# A nanobody against an archaeal exosome subunit

The target is an exosome subunit from Euryarchaeota, possibly a single domain of it.

Target sequence: MFHWLEVRAFCHATEDEEKVVAAMRTVLPEGEIRREKLGGHFGNPIVSLVARTERAADIRAVWCRLAQALGRDEILRGVAARLDEDAVFHMRLDKQRAFGGELTPAAEGDVIDVRAKVAAYPKKPEVVGRVFREFVEAL

Starting nanobody, numbered sequentially like the target: QVQLQESGGGLVQPGGSLRLSCAASGSISSNSIVGWYRQAPGKQREPVAISLTEDITEYAEPVKGRFTISRDNAQNKVYLQMNSLKPEDTAVYYCWLKKIGSRPESWGQGTQVTVSS

Predicted starting complex, target first:
Amino acid sequence: MFHWLEVRAFCHATEDEEKVVAAMRTVLPEGEIRREKLGGHFGNPIVSLVARTERAADIRAVWCRLAQALGRDEILRGVAARLDEDAVFHMRLDKQRAFGGELTPAAEGDVIDVRAKVAAYPKKPEVVGRVFREFVEAL
Amino acid sequence: QVQLQESGGGLVQPGGSLRLSCAASGSISSNSIVGWYRQAPGKQREPVAISLTEDITEYAEPVKGRFTISRDNAQNKVYLQMNSLKPEDTAVYYCWLKKIGSRPESWGQGTQVTVSS
Repeated sequence: MFHWLEVRAFCHATEDEEKVVAAMRTVLPEGEIRREKLGGHFGNPIVSLVARTERAADIRAVWCRLAQALGRDEILRGVAARLDEDAVFHMRLDKQRAFGGELTPAAEGDVIDVRAKVAAYPKKPEVVGRVFREFVEAL
Repeated sequence: QVQLQESGGGLVQPGGSLRLSCAASGSISSNSIVGWYRQAPGKQREPVAISLTEDITEYAEPVKGRFTISRDNAQNKVYLQMNSLKPEDTAVYYCWLKKIGSRPESWGQGTQVTVSS
């Protein structure tokens, strides 16, 4: 159903990286987190943190957790707007509320970005959207 | 590899404005970090403005309040609005893109900005 799922967050110089990682692990509890230091050229480094999985069971578990926290209707609301041209679905969560253990949708800004590559053929928006909707409805 | 093409450079008087554009040959997405660097003659290339997302930007101290980076992901474009230009801003400006998880980074060929009376 999916080729991969990633969880990305930025850790600003004023933030506790362990707390950012813990918030990411609420979504994807296992797997390697790749860490990349950015923005050091401005004196206030920002760290990019990416957790990734290609395991179908892990990806399903993430969607089950999100469905329990947000509801299937929230995940399915505006699917076309959340799918990009590469068949990647984006679910963005409020990073600050996630520090307190609350999973809440966010549109843009400083978010926990959950990205999943939908396995669909052909890769047309209507096909990808249908495959994703069927998956979420069957959770 | 994404190819980047800058435009909009030129000669401008102190206090003037320029808008630099950067066209990307591939997709710019929320997983793309984009930015502008500059290099004055005889100096090291230095970062000017970085857009981590459409809403999260960082600027070098000498340009804060004068320069604004923006991006148009739908058009695969990155912009740098430069206001209140000073002779010290004279440099070749380079567009820069980094896609997390794909490859390290891409650079444009540069566009000359000259601020002189």

Every structure and outcome here comes from computational prediction, and none has been measured in an experiment.

## CDR2 and neighbouring CDR1

Q: What does the substitution E58W do in the binder's CDR2?

A: Predicted affinity decreases. Glu58 lies against target Phe42 and Ile46, whereas the mutant has no reliable placement on the target. Tryptophan might seem suited to these hydrophobic neighbours, but its indole may be too bulky. The starting design remains the baseline.

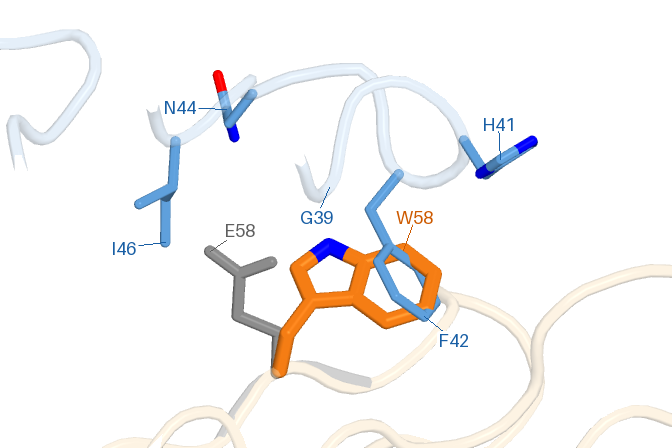
E58W, overlaid on the baseline pose near target Phe42 and Ile46, with the old side chain gray, the new one orange and target residues blue. Only one of the repeated predictions is pictured each time, with dashes for its possible hydrogen bonds; the text follows the consensus of the predictions, so the two can differ.

Q: How does I33F/I50D/Y59L, spanning CDR1 and CDR2, compare?

A: It is expected to be a weaker binder and is dropped. In the baseline, Ile33 meets target Leu38, Ile50 rests on target Phe42, and Tyr59 grazes that same ring. The mutant cannot be docked with confidence. Putting a charge beside Phe42 could be costly, but none of the three substitutions is tested alone.

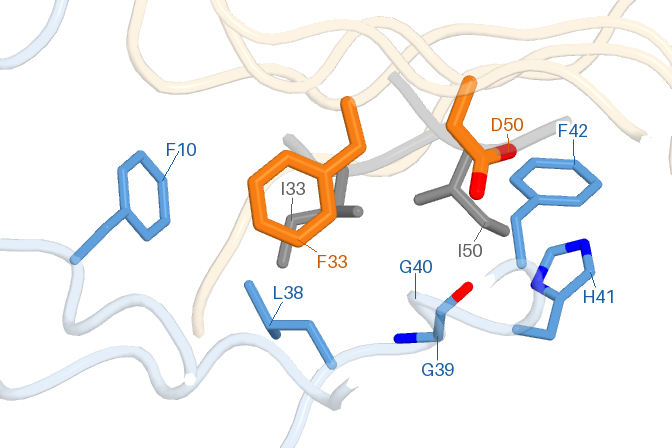
I50D and I33F near target Phe10, Leu38 and Phe42.

Q: What happens with I50N/L52Y in CDR2?

A: Predicted affinity is essentially unchanged, so the baseline stays. Asn50 still lies against target Phe42, while Tyr52 keeps leucine's contact with target Ile46 and also reaches Leu38. Binder Thr53 now meets target Gly109, and binder Asp55 is no longer close to the like-charged target Glu108. These apparent gains bring no net benefit, perhaps because polar asparagine suits Phe42 less well.

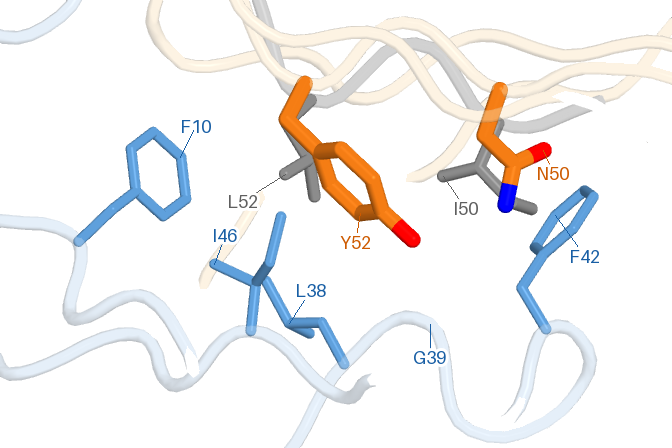
L52Y and I50N near target Leu38, Phe42 and Ile46.

Q: What is the effect of L52F/E54N in the same loop?

A: The pair is predicted to impair binding and is set aside. Leu52 contacts target Ile46, Glu54 has no consistent partner, and the mutant's position is uncertain. A rigid ring may fit poorly at 52, although tyrosine was tolerated alongside Asn50, so the cause remains open.

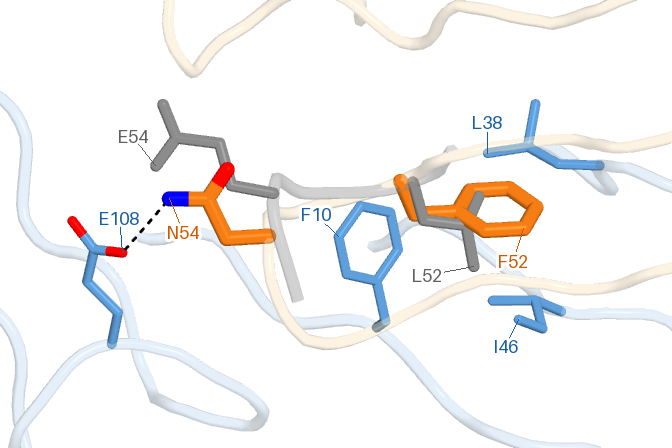
L52F and E54N near target Phe10, Ile46 and Glu108.

Q: How does N31D/I56Y, with one substitution each in CDR1 and CDR2, fare?

A: Predicted affinity increases greatly, and this mutant becomes the baseline. Ile56 lay against target Gly109 and Asp110. Tyr56 keeps both contacts, extends to target Phe10 and His12, and hydrogen-bonds to the histidine. Asp31, like the asparagine before it, only brushes target Arg8 and Arg115.

Elsewhere, binder Ser30 gains a backbone hydrogen bond with target Arg115, and binder Asp55 forms a salt bridge with target Arg92 and a backbone-to-backbone hydrogen bond with Gly109. Tyrosine's combination of a broad ring and a hydroxyl plausibly helps, though this mutant cannot separate the two substitutions.

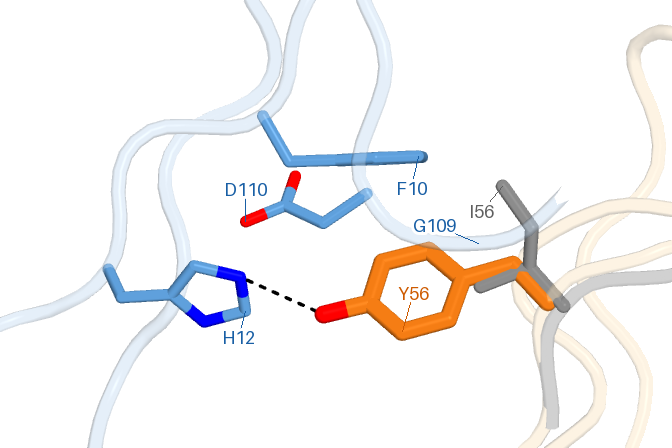
I56Y near target Phe10, His12, Gly109 and Asp110, with the previous binder overlaid on the new pose.

Q: What does I50V/L52F do in CDR2?

A: It is expected to be a weaker binder, so the baseline holds. Ile50 now sits against target His41 and Phe42, but the shorter valine only skims His41. Phe52 meets target Phe10 and Ile46, just as leucine does. Lost packing at 50 is a plausible cause, though Phe52 may also contribute.

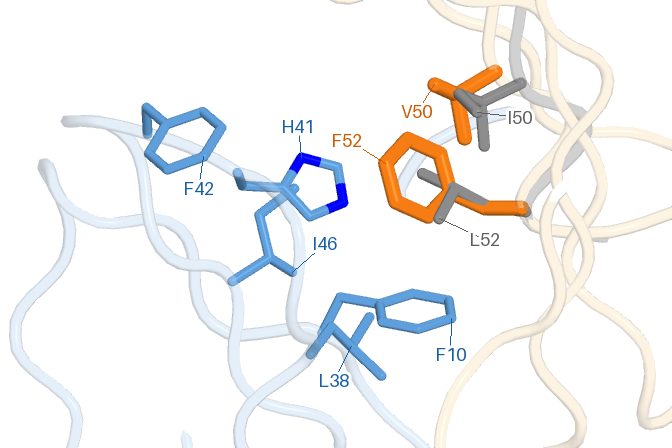
L52F and I50V near target Phe10, His41, Phe42 and Ile46.

Q: What about I50Y alone?

A: This substitution is predicted to improve binding and joins the baseline. Position 50 trades target His41 and Phe42 for Ile46, and the nanobody shifts. Its framework residues Tyr37 and Arg45 take up target Phe42, while its Pro47 lets go of His41 and Phe42. Binder Glu58 gains contact with target His12, and binder Ser30 loses its bond to target Arg115. The benefit probably comes from the overall reseating as well as from the ring itself.

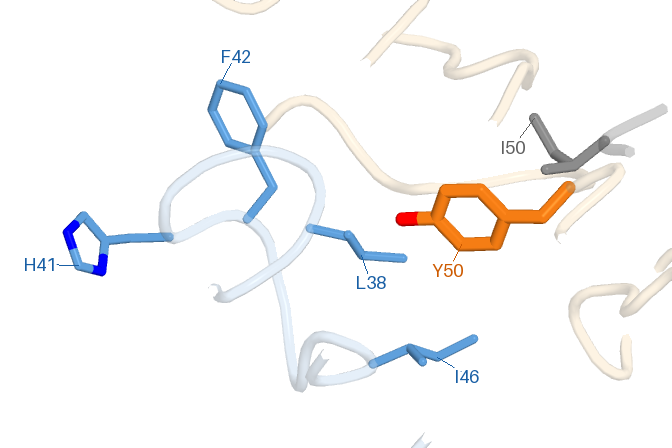
I50Y near target His41, Phe42 and Ile46.

## CDR3 and the CDR1 side of the interface

Q: What follows from W96M in CDR3?

A: Predicted affinity decreases sharply, and Trp96 is retained. Its indole covers target Leu38 and Gly39, whereas methionine makes no lasting contact. Binder Glu105 also loses its packing on target Gly39, and binder Trp107 leaves target Phe42. Contacts gained by binder Pro47 and Ile100, with target Phe42 and Phe10 respectively, do not compensate. A flat ring seems better suited than a flexible chain to the backbone that glycine leaves exposed.

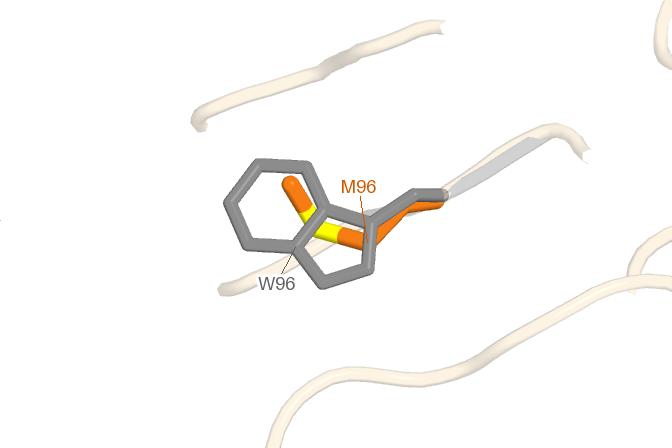
W96M, with the previous binder overlaid on the new pose and no target residue near enough to be drawn.

Q: How does Y56K/G101F/S102W, across CDR2 and CDR3, perform?

A: It is expected to be a much weaker binder and is discarded. In the baseline, Tyr56 hydrogen-bonds to target His12, Gly101 makes a backbone hydrogen bond with target Glu36, and Ser102 lightly touches that glutamate. No dependable complex emerges for the mutant. Losing the tyrosine ring or crowding CDR3 with two aromatics could each be responsible.

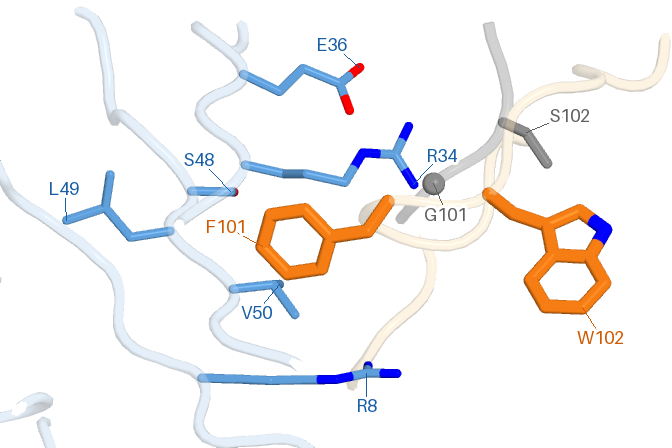
G101F and S102W near target Arg34, Glu36 and Val50.

Q: What does D31Y do in CDR1?

A: It is predicted to impair binding severely, so Asp31 stays. In the current pose, this aspartate forms salt bridges with target Arg8 and Arg115, while the tyrosine mutant finds no convincing pose. The paired arginines appear to favor a compact, negatively charged partner over a bulky neutral one.

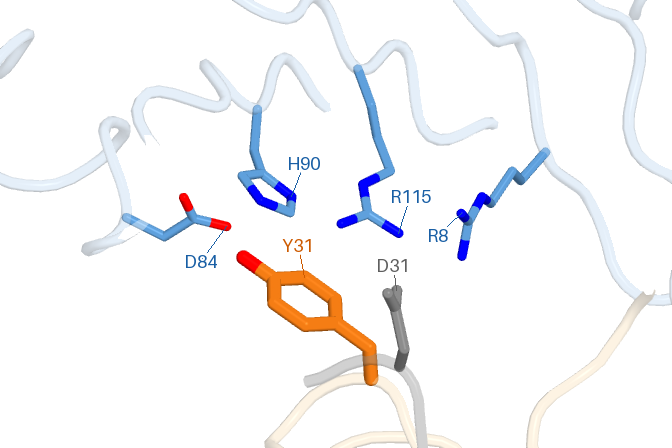
D31Y, overlaid on the baseline pose near target Arg8 and Arg115.

Q: What is the result of D31E/I33V/D55R in CDR1 and CDR2?

A: Predicted affinity increases, and all three substitutions enter the baseline. Glu31 preserves the salt bridges to target Arg8 and Arg115. Val33 keeps isoleucine's contact with target Phe10 but gives up Leu38, and binder Glu58 leaves target Ile46. Asp55 sat beside the similarly charged target Glu108, and Arg55 turns that pairing into a salt bridge. The charge reversal is the likeliest explanation, but it is not isolated.

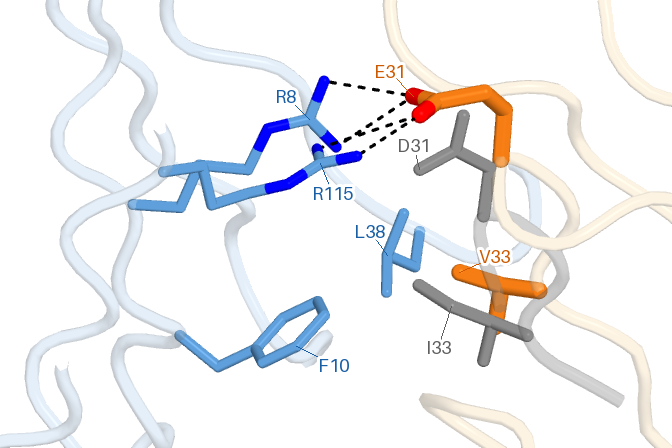
D31E and I33V near target Arg8, Phe10, Leu38 and Arg115.

Q: How does I100G/E105V in CDR3 compare?

A: The mutant is expected to be a far weaker binder and is not kept. Ile100 makes only glancing contacts, including with target Leu38 and Val50, while Glu105 hydrogen-bonds to the backbone of target Gly39 and Gly40. The mutant's placement is unreliable. Valine's side chain cannot make those bonds, and glycine may loosen the loop.

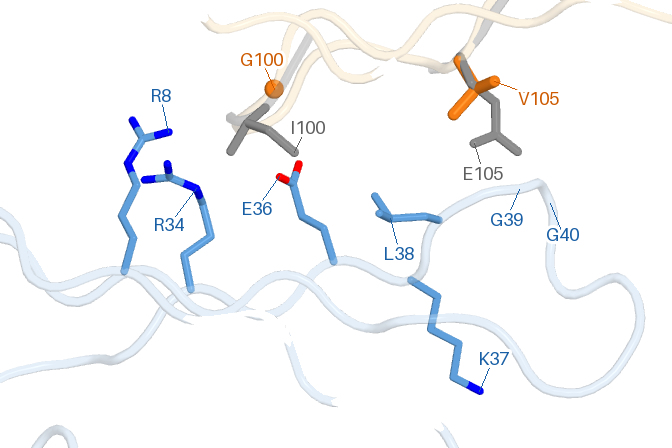
I100G and E105V, overlaid on the baseline pose near target Leu38, Gly39 and Gly40.

Q: And I100Y/G101N in the same loop?

A: Predicted affinity decreases steeply, leaving the baseline in place. Tyr100 replaces isoleucine's light contacts with packing and hydrogen bonds to target Glu6 and Arg115, and binder Tyr50 and Glu58 pick up target Leu38 and Ile46, respectively. However, Asn101 loses glycine's backbone bond with target Glu36 and merely grazes Arg34. Binder Glu105 also loses its packing on target Gly39 and its bond to Gly40. The new contacts seem to come at the cost of CDR3's existing fit.

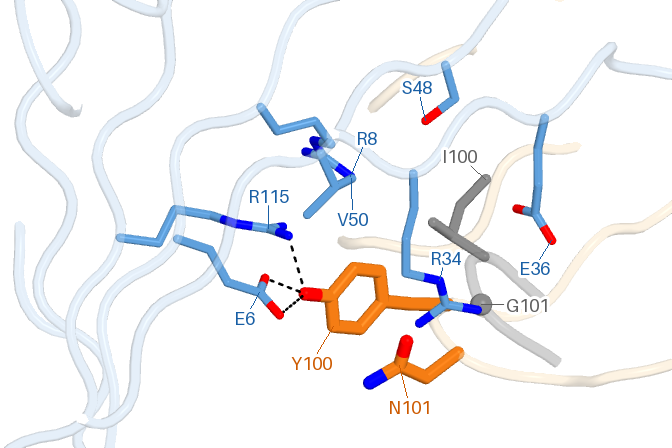
I100Y and G101N near target Glu6, Arg34, Glu36 and Arg115.

Q: What happens with E31A/K98G, in CDR1 and CDR3?

A: This pair is predicted to impair binding greatly and is left behind. Glu31 bridges target Arg8 and Arg115, and Lys98 pairs with target Glu36. Neither replacement carries a charge, and the mutant has no well-defined pose. The missing salt bridges probably matter, though their separate contributions are unknown.

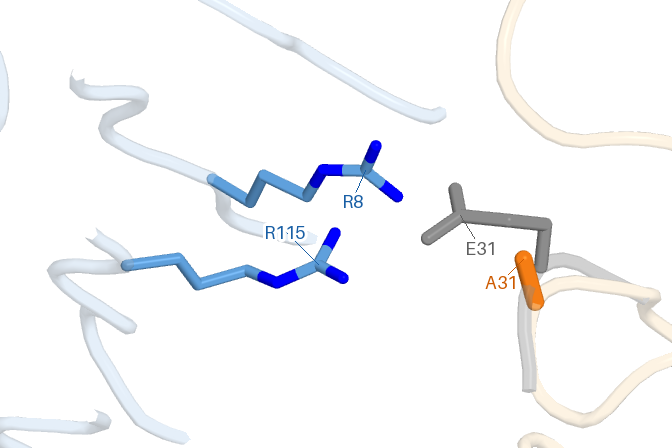
E31A, overlaid on the baseline pose near target Arg8 and Arg115.

## Around the tip of CDR2

Q: What does R55E/Y56N, combined with W96K in CDR3, do?

A: Predicted affinity decreases drastically, and the baseline is unchanged. Arg55 pairs with target Glu108, Tyr56 bonds to target His12, and Trp96 covers target Leu38 and Gly39. The mutant cannot be placed with any certainty. It puts an acid back beside Glu108 and removes two contacting rings, any of which could contribute.

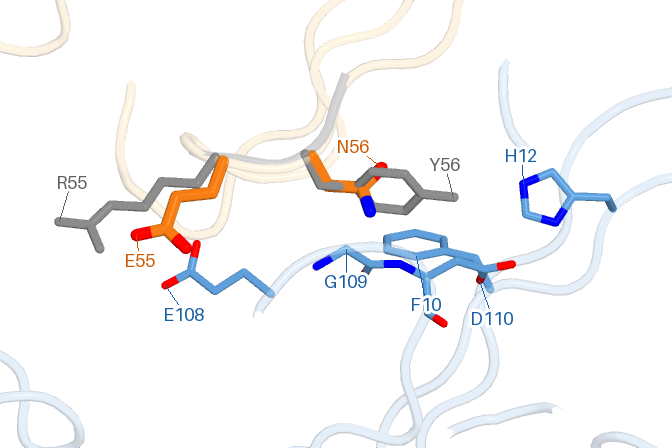
Y56N and R55E, overlaid on the baseline pose near target His12, Glu108 and Asp110.

Q: What is the effect of Y56I, which restores the starting residue?

A: It is expected to be a much weaker binder, so Tyr56 stays. Isoleucine still meets target Gly109 but loses Asp110 and the hydrogen bond to His12. Binder Glu105 also releases target Gly39 and Gly40, and added packing by binder Pro47, Glu58 and Ile100 does not make up the difference. This single substitution shows that tyrosine matters in the model, perhaps by steadying the whole pose.

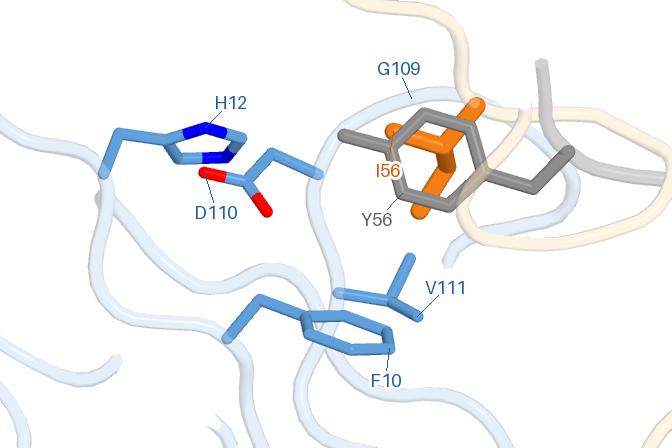
Y56I near target His12, Gly109 and Asp110.

## The whole interface

The best design carries N31E/I33V/I50Y/D55R/I56Y. It has a confidently modelled interface and is expected to be a much stronger binder than the starting nanobody.

Final sequence: QVQLQESGGGLVQPGGSLRLSCAASGSISSESVVGWYRQAPGKQREPVAYSLTERYTEYAEPVKGRFTISRDNAQNKVYLQMNSLKPEDTAVYYCWLKKIGSRPESWGQGTQVTVSS

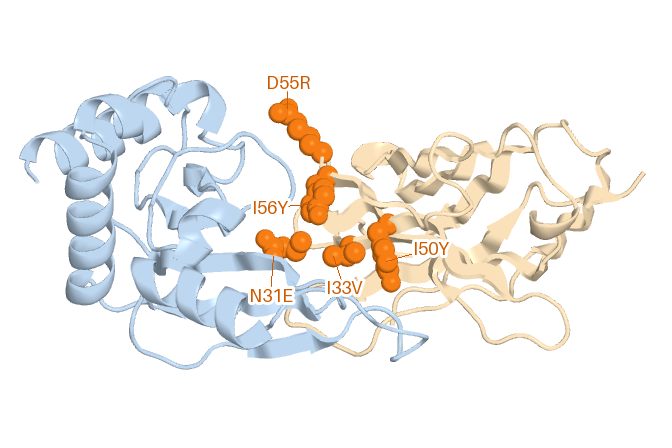
The final complex, with the target pale blue, the binder pale orange and the side chains that differ from the start as orange spheres.

The predictions favor a binder with aromatic side chains at three positions: Tyr56 against target His12, Gly109 and Asp110, Trp96 over target Leu38 and Gly39, and Tyr50 against target Ile46. Each is supported by a single-substitution comparison. Around them, binder Val33 and Leu52 cover target Phe10, and framework Tyr37, Arg45 and Trp107 surround target Phe42.

They also favor complementary charges: an acid at binder position 31 for target Arg8 and Arg115 and, on evidence from combined substitutions only, Arg55 for target Glu108 and Lys98 for target Glu36. Binder Gly101 and Glu105 appear worth keeping for their hydrogen bonds with target Glu36 and the Gly39–Gly40 backbone.

The predictions argue against removing the rings at binder positions 56 and 96, placing tyrosine at 31 or tryptophan at 58, and adding CDR3 contacts at the expense of the loop's existing hydrogen bonds.